# Shaping a nanobody against a sigma factor domain

Let's begin with a single leucine. It sits on a helix between two aspartates, a greasy side chain in charged company. It belongs to our target, an RNA polymerase sigma factor 70 region 4 type 2 domain-containing protein from the Terrabacteria group.

Here is the target sequence, which may be one domain of the protein: MGSMDSLYAPPGHLTTAQVAQVLGTSPGAVRNLVYRGRLTRSGGTERRPWFAARDVAALDLDRRTRQSA

And here is the starting nanobody: EVQLVESGGGLVQAGDSLRLSCTASGRTENIGGMAWFRQAPGKEREFVSVIRWSSGRTDYADSVRGRFSISADSAKNTVYLQMNSLKPEDTAVYYCAVNEVIIDRVTGSVSKKIHWGQGTQVTVSS

Predicted starting complex, target first:
């Protein structure tokens, strides 16, 4: 029986897939943002990182959309 | 709900400086940064500057880079825009904005909502 808790982040946090949805991009592009220091983990593990929803919202607010273009 | 209040606009001469403020109140726990936008008569609203709390990272539109500076007092949920070397083309209504990410706890779906202030007029005469 697989663990359903591995599919979701704690309250106030997002998984990589959810971050991709917010930013309108792919999970691979999200990983690249993390690698470049544009986005920082708030928790989880390297294999299953979590990101603070408010930090992702602030990143998305940047109208310079170079990461999606 | 979150409310945003801008202040500090006014009428100045070319070459002058102004400092704008934006204070967020209400449900602010989901705010991770703030941005300034501006809209001149007959033009689309355009990005000016953004700051993110967690990293302190800032960014600027090319038209204001080197002249405008954004800073924050996150303890007061307040962002400042220092505008130096103002030009007539900087004339606009300046808006602050925050982005909120909303997570549906049942489905895990995410959506976003941008909250706007009412704006503050900046007029730069030559």

Every structure and outcome here is a model prediction, and experiments might show something different. Numbering runs sequentially along each chain, with no antibody scheme. Positions and mutations are always the binder's, while names like L61, our leucine, are the target's unless I say otherwise.

At the start, the binder's CDR2 loop meets R38 and the helix carrying L61. CDR3 spans that same helix, L14, and a second helix bearing Q18 and V22. We compare each variant with the best design so far, the baseline.

## 1. Positions 31, 35 and 57

We change I to F at position 31, A to M at position 35 and R to D at position 57. The predicted verdict is reduced binding. Methionine reaches T65 as well as L61, and aspartate removes a like-charge encounter with R38, but also the packing there. The pose shifts, and the binder's R52 trades L59 and the R38 backbone for a salt bridge with D62. That rearrangement may be the cost.

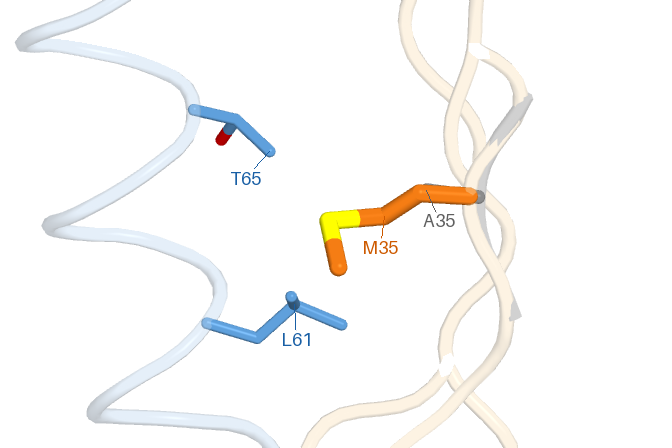
A to M at position 35 near L61 and T65, with the old binder laid onto the new pose, the old side chain gray, the new one orange and target residues blue. Throughout, dashed lines are the polar contacts of just the one model drawn; the text follows the consensus of the predictions, so the two can differ.

## 2. Positions 31 and 99

With I to G at position 31 and N to M at position 99, the binder is predicted to associate far less readily. The model cannot place it reliably. In the baseline, asparagine hydrogen-bonds to D60 and the A57 backbone, while isoleucine only grazes R54. With no new contacts to read, we cannot blame either mutation.

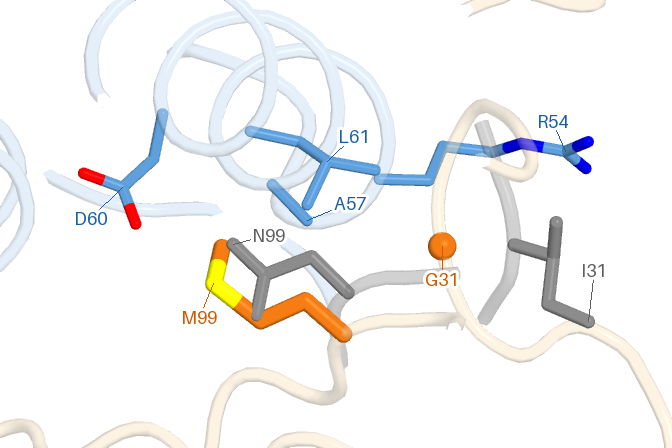
N to M at position 99 and I to G at position 31, with R54, A57, D60 and L61.

## 3. Positions 30 and 99

N to S at position 30 and N to L at position 99 probably leave modelled binding about as tight. Position 30 brushes R54 either way. Leucine gives up the asparagine's hydrogen bonds and rests against A57, D60 and L61, so nonpolar packing seems a fair exchange. We keep the starting design.

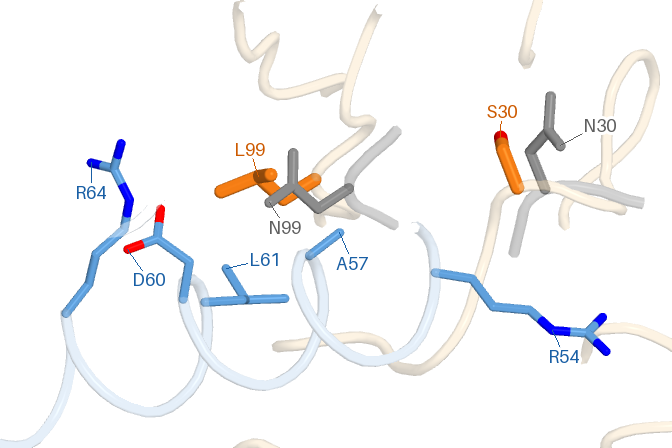
N to L at position 99 and N to S at position 30, with R54, A57, D60, L61 and R64.

## 4. Positions 54, 59 and 103

For S to N at position 54, D to I at position 59 and I to V at position 103, the computed verdict is essentially unchanged binding. Asparagine preserves the hydrogen bond to D55, and valine loosens contact with L14. Isoleucine at position 59 loses a salt bridge with R64 but replaces repulsion from D62 with packing. These effects may cancel, and the baseline stays.

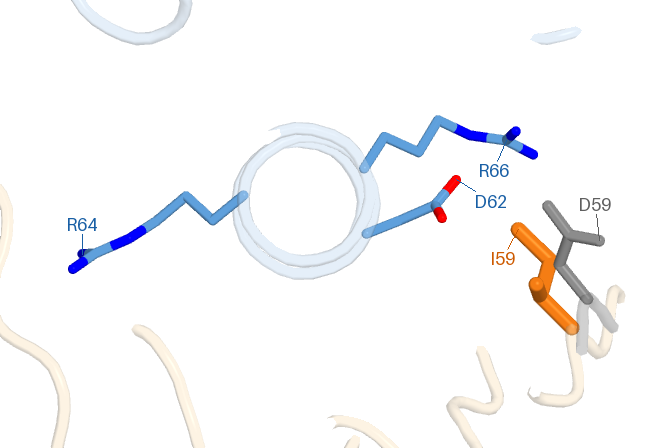
D to I at position 59, with D62, R64 and R66.

## 5. Positions 31, 54, 57 and 59

Take I to E at position 31, S to H at position 54, R to Y at position 57 and D to W at position 59. This variant is expected to associate less readily. Tyrosine finds a hydrogen bond to R66, but histidine drops the one to D55, and tryptophan forfeits the R64 salt bridge without finding a partner. As in variant 1, the binder's R52 lets go of R38, and the losses seem to dominate.

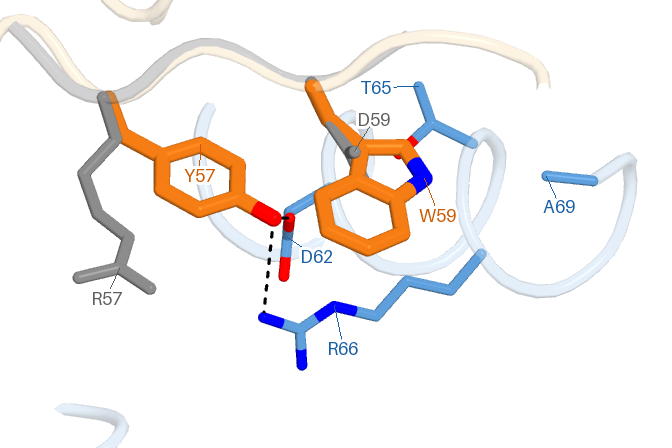
R to Y at position 57 and D to W at position 59 near D62, T65 and R66, with the old binder laid onto the new pose.

## 6. Positions 99, 105 and 111

N to L at position 99, R to Y at position 105 and S to G at position 111 probably tighten modelled binding. Arginine had no steady partner, whereas tyrosine lies against P11 and hydrogen-bonds to the G12 backbone. Aromatic rings suit proline's flat, nonpolar face. Leucine packs as in the neutral variant 3, and glycine only skims V22, so I suspect the tyrosine, though nothing isolates it. All three mutations enter the baseline.

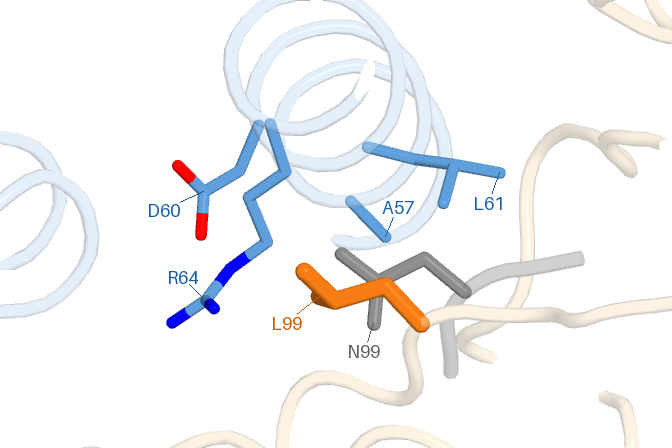
N to L at position 99, with A57, D60, L61 and R64.

## 7. Positions 50, 59, 99 and 112

Now come V to R at position 50, D to E at position 59, L to Y at position 99 and K to D at position 112. The predicted verdict is weaker binding. Arginine gains a salt bridge with D62, but glutamate loses the one position 59 now makes with R66. Tyrosine leaves A57 and D60. Aspartate pairs with R64, yet faces D60's like charge and abandons the V22 backbone. New salt bridges apparently do not cover these losses.

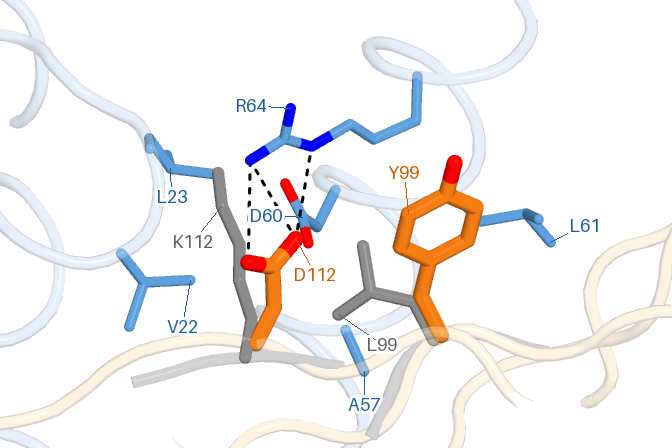
K to D at position 112 and L to Y at position 99, with V22, A57, D60, L61 and R64.

## 8. Positions 31 and 50

With I to T at position 31 and V to F at position 50, the binder is predicted to associate more readily. Position 31 stays at the fringe, near R54 and A57. Valine touched L61 and T65, and phenylalanine now lies against L61 and D62. A broad ring plausibly covers our leucine better. We carry both mutations forward.

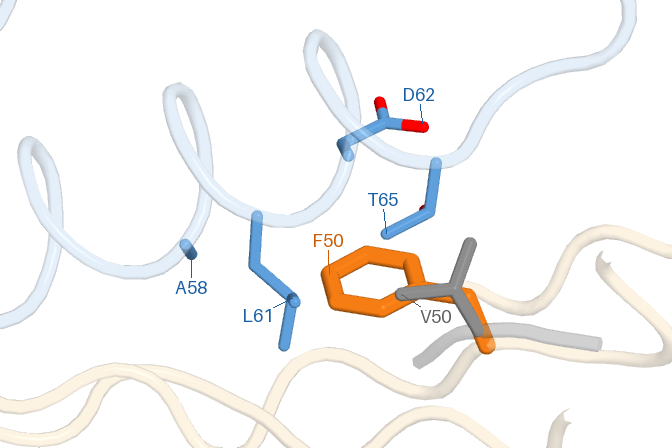
V to F at position 50, with A58, L61, D62 and T65.

## 9. Positions 30, 50, 105 and 112

N to S at position 30, F to V at position 50, Y to R at position 105 and K to R at position 112 probably leave modelled binding much weaker. Position 112 keeps its bonds to V22 and D60, so I would look elsewhere. Serine loosens contact with A53, valine gives up D62, and position 105 loses P11 and G12. Removing both rings is the likeliest explanation.

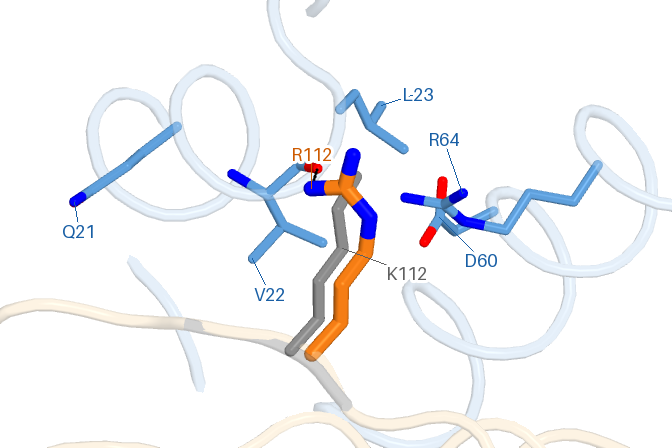
K to R at position 112, with Q21, V22, D60 and R64.

## 10. Positions 31, 32, 35 and 57

We try T to M at position 31, G to S at position 32, A to W at position 35 and R to S at position 57. The computed verdict is sharply reduced binding, with no dependable pose. The baseline's alanine already touches L61, so tryptophan may simply not fit, though that remains a guess.

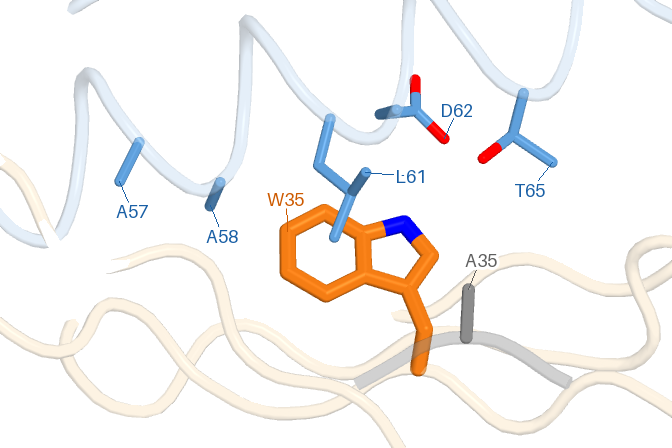
A to W at position 35, with A57, A58, L61, D62 and T65.

## 11. Positions 29, 30, 105 and 108

Combine E to D at position 29, N to V at position 30, Y to K at position 105 and G to F at position 108, and predicted association is far poorer. Phenylalanine keeps position 108's backbone hydrogen bond to Q18 and adds L7. But valine slips off A53, and lysine holds neither P11 nor G12. Losing the tyrosine again looks costly.

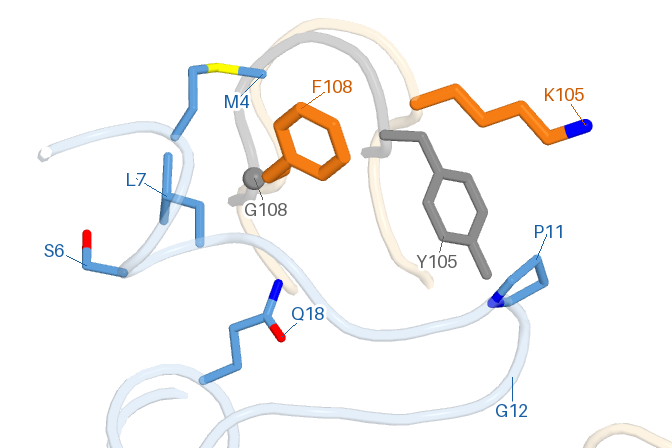
G to F at position 108 and Y to K at position 105, with L7, P11, G12 and Q18.

## 12. Positions 99 and 105

L to F at position 99 and Y to Q at position 105 probably weaken modelled binding greatly. Like tyrosine in variant 7, phenylalanine touches L61 and R64 but leaves A57 and D60, suggesting that rings fit this spot poorly. Glutamine only grazes P11 and misses G12. Either loss could matter.

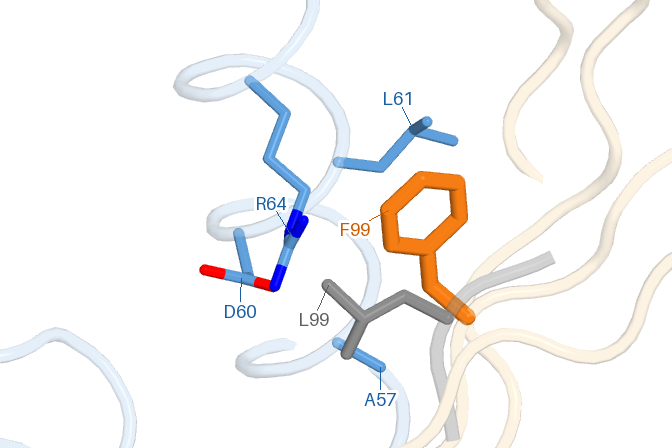
L to F at position 99, with A57, D60, L61 and R64.

## 13. Positions 32, 33, 59 and 105

Next are G to S at position 32, G to H at position 33, D to Y at position 59 and Y to N at position 105. The predicted verdict is much weaker binding, and no trustworthy pose emerges. Both glycines lay near A58, perhaps with little room for side chains. The residues that held R66 and P11 are gone too, so the cause stays open.

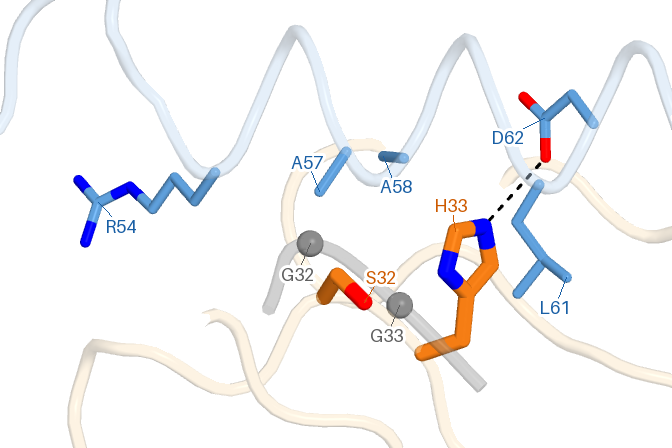
G to S at position 32 and G to H at position 33, with R54, A57, A58 and L61.

## 14. Positions 53, 106, 112 and 114

With W to F at position 53, V to S at position 106, K to N at position 112 and I to L at position 114, the binder is expected to associate more readily. The first two make no steady contact, and leucine eases off R64. Position 112 is the interesting one. Lysine paired with D60 but sat near the positive R63 and R64. Neutral asparagine hydrogen-bonds to both D60 and R64 and keeps the V22 backbone, which may explain the gain. All four join the baseline.

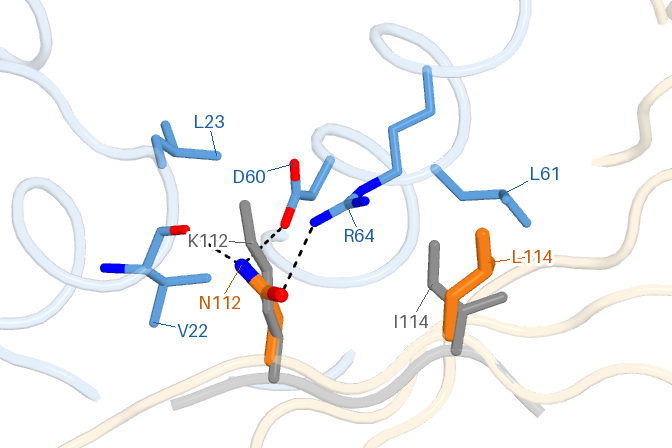
K to N at position 112 and I to L at position 114, with V22, D60, L61 and R64.

## 15. Positions 30, 50, 111 and 112

N to S at position 30, F to V at position 50, G to S at position 111 and N to L at position 112 probably leave modelled binding far looser. Leucine touches V22 and D60, but its side chain cannot hydrogen-bond. Valine loses D62, position 30 eases off A53, and the binder's V101 and V110 lose V22 and Q21, respectively. The damage looks shared.

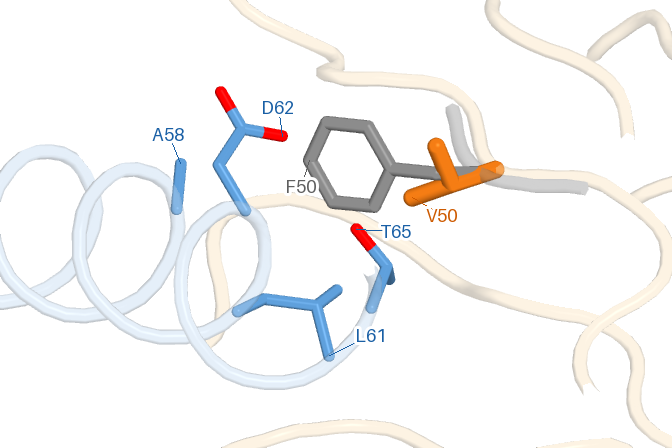
F to V at position 50, with A58, L61, D62 and T65.

## 16. Positions 29, 33, 103 and 114

For E to Y at position 29, G to W at position 33, I to A at position 103 and L to W at position 114, the computed verdict is greatly reduced binding. No credible pose results. Tryptophan at position 33 may crowd A58 and L61, and alanine may fall short of L14, but we have no contacts to confirm either idea.

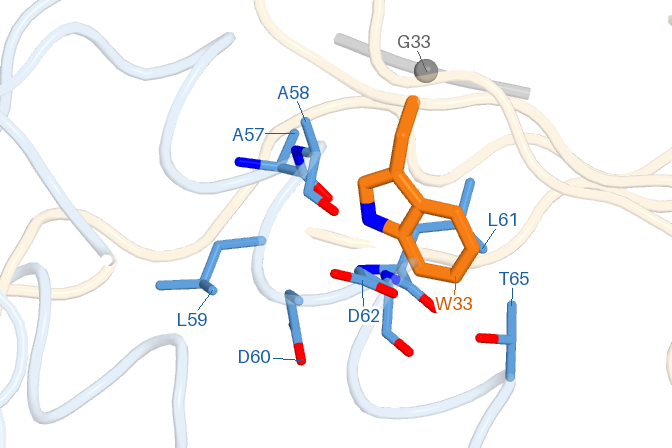
G to W at position 33 near A58, L61 and D62, with the variant laid onto the earlier design's pose.

## 17. Positions 30, 34 and 114

With N to L at position 30, M to K at position 34 and L to Q at position 114, the binder is predicted to associate far less readily. Again its placement is uncertain. The old residues touched A53 and only skimmed L61 and R64, which explains little. This methionine usually points into a nanobody's core, so lysine might disturb the fold.

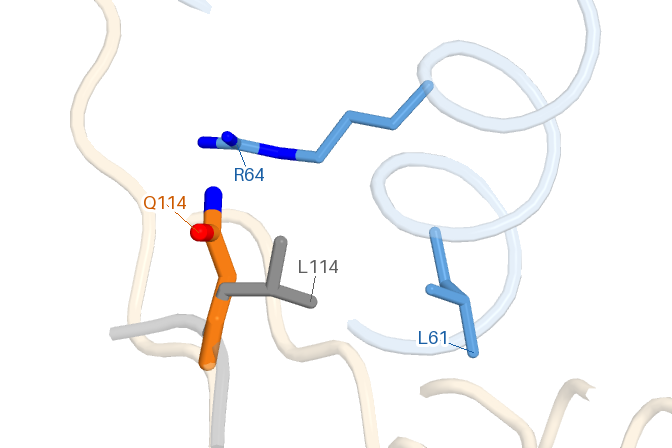
L to Q at position 114 near L61 and R64, with the variant laid onto the earlier design's pose.

## 18. Positions 50, 99, 106 and 112

F to V at position 50, L to N at position 99, S to A at position 106 and N to K at position 112 probably weaken modelled binding. Position 106 remains out of contact, and the other three restore starting residues. Position 99 regains its hydrogen bonds, but valine covers only L61, and lysine puts positive charge back beside R64. I suspect those last two.

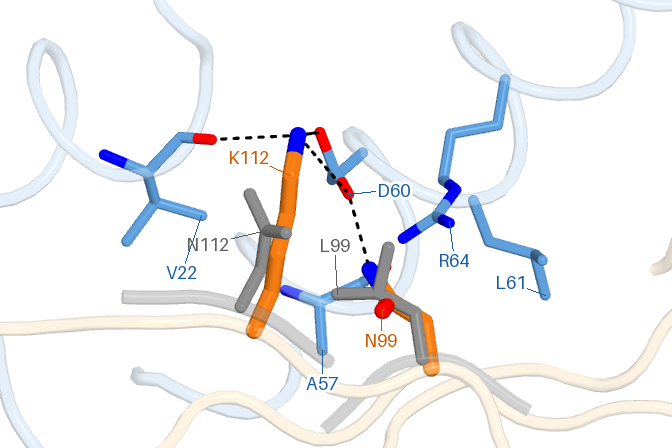
L to N at position 99 and N to K at position 112, with V22, A57, D60, L61 and R64.

## 19. Positions 54, 105 and 108

We change S to D at position 54, Y to F at position 105 and G to K at position 108. The predicted verdict is much reduced binding. Aspartate brings negative charge up to D55, and position 108 loses its backbone bond to Q18. Phenylalanine holds neither P11 nor G12, hinting that tyrosine's hydroxyl helps seat the ring, although the nearby lysine could also displace the loop.

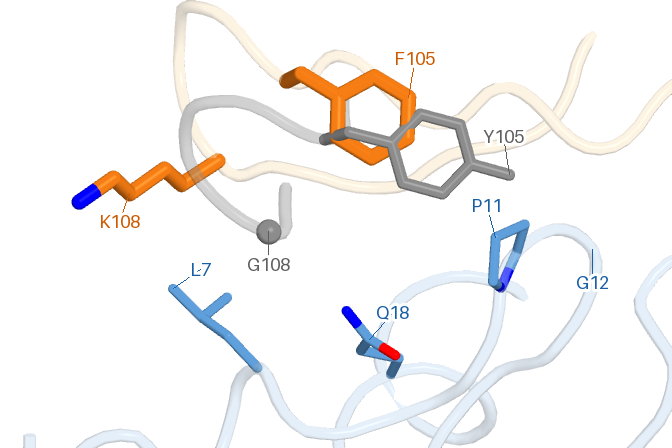
G to K at position 108 and Y to F at position 105, with L7, P11, G12 and Q18.

## What this target wants

The best design is variant 14, which also carries the mutations of variants 6 and 8. It has a confidently modelled interface and is predicted to bind far better than the start.

Here is its sequence: EVQLVESGGGLVQAGDSLRLSCTASGRTENTGGMAWFRQAPGKEREFVSFIRFSSGRTDYADSVRGRFSISADSAKNTVYLQMNSLKPEDTAVYYCAVLEVIIDYSTGSVGNKLHWGQGTQVTVSS

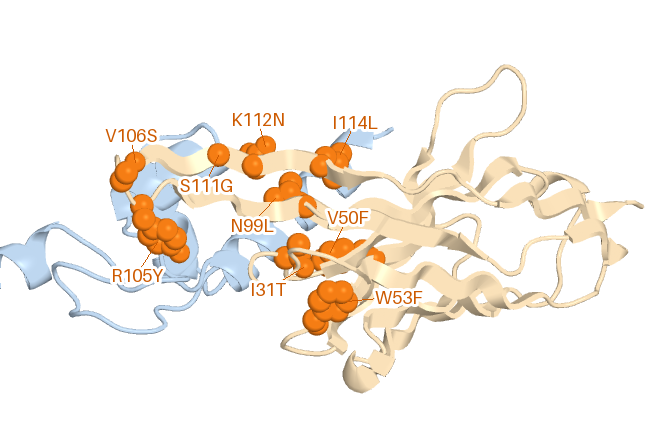
The final complex, with the target pale blue, the binder pale orange and side chains that differ from the start as orange spheres.

The predictions favor nonpolar cover around L61: phenylalanine at position 50, a small alanine at position 35, and leucine at position 99, where asparagine also seems tolerated. Valines at positions 101 and 110 and isoleucine at position 103 extend that cover over V22 and L14, while framework phenylalanines at positions 37 and 47 meet T65.

Around it, they favor well-matched polar groups. Tyrosine at position 105 engages P11 and G12, and the backbone at position 108 holds Q18. Aspartate at position 59 pairs with R66. Between the opposite charges of D60 and R64, a neutral asparagine at position 112 can bond to both.

They disfavor replacing that tyrosine, rings at position 99, bulk at positions 32, 33 and 35, charge at position 34, and an acid facing D55. Because mutations always come in groups here, each preference is an inference for experiments to test.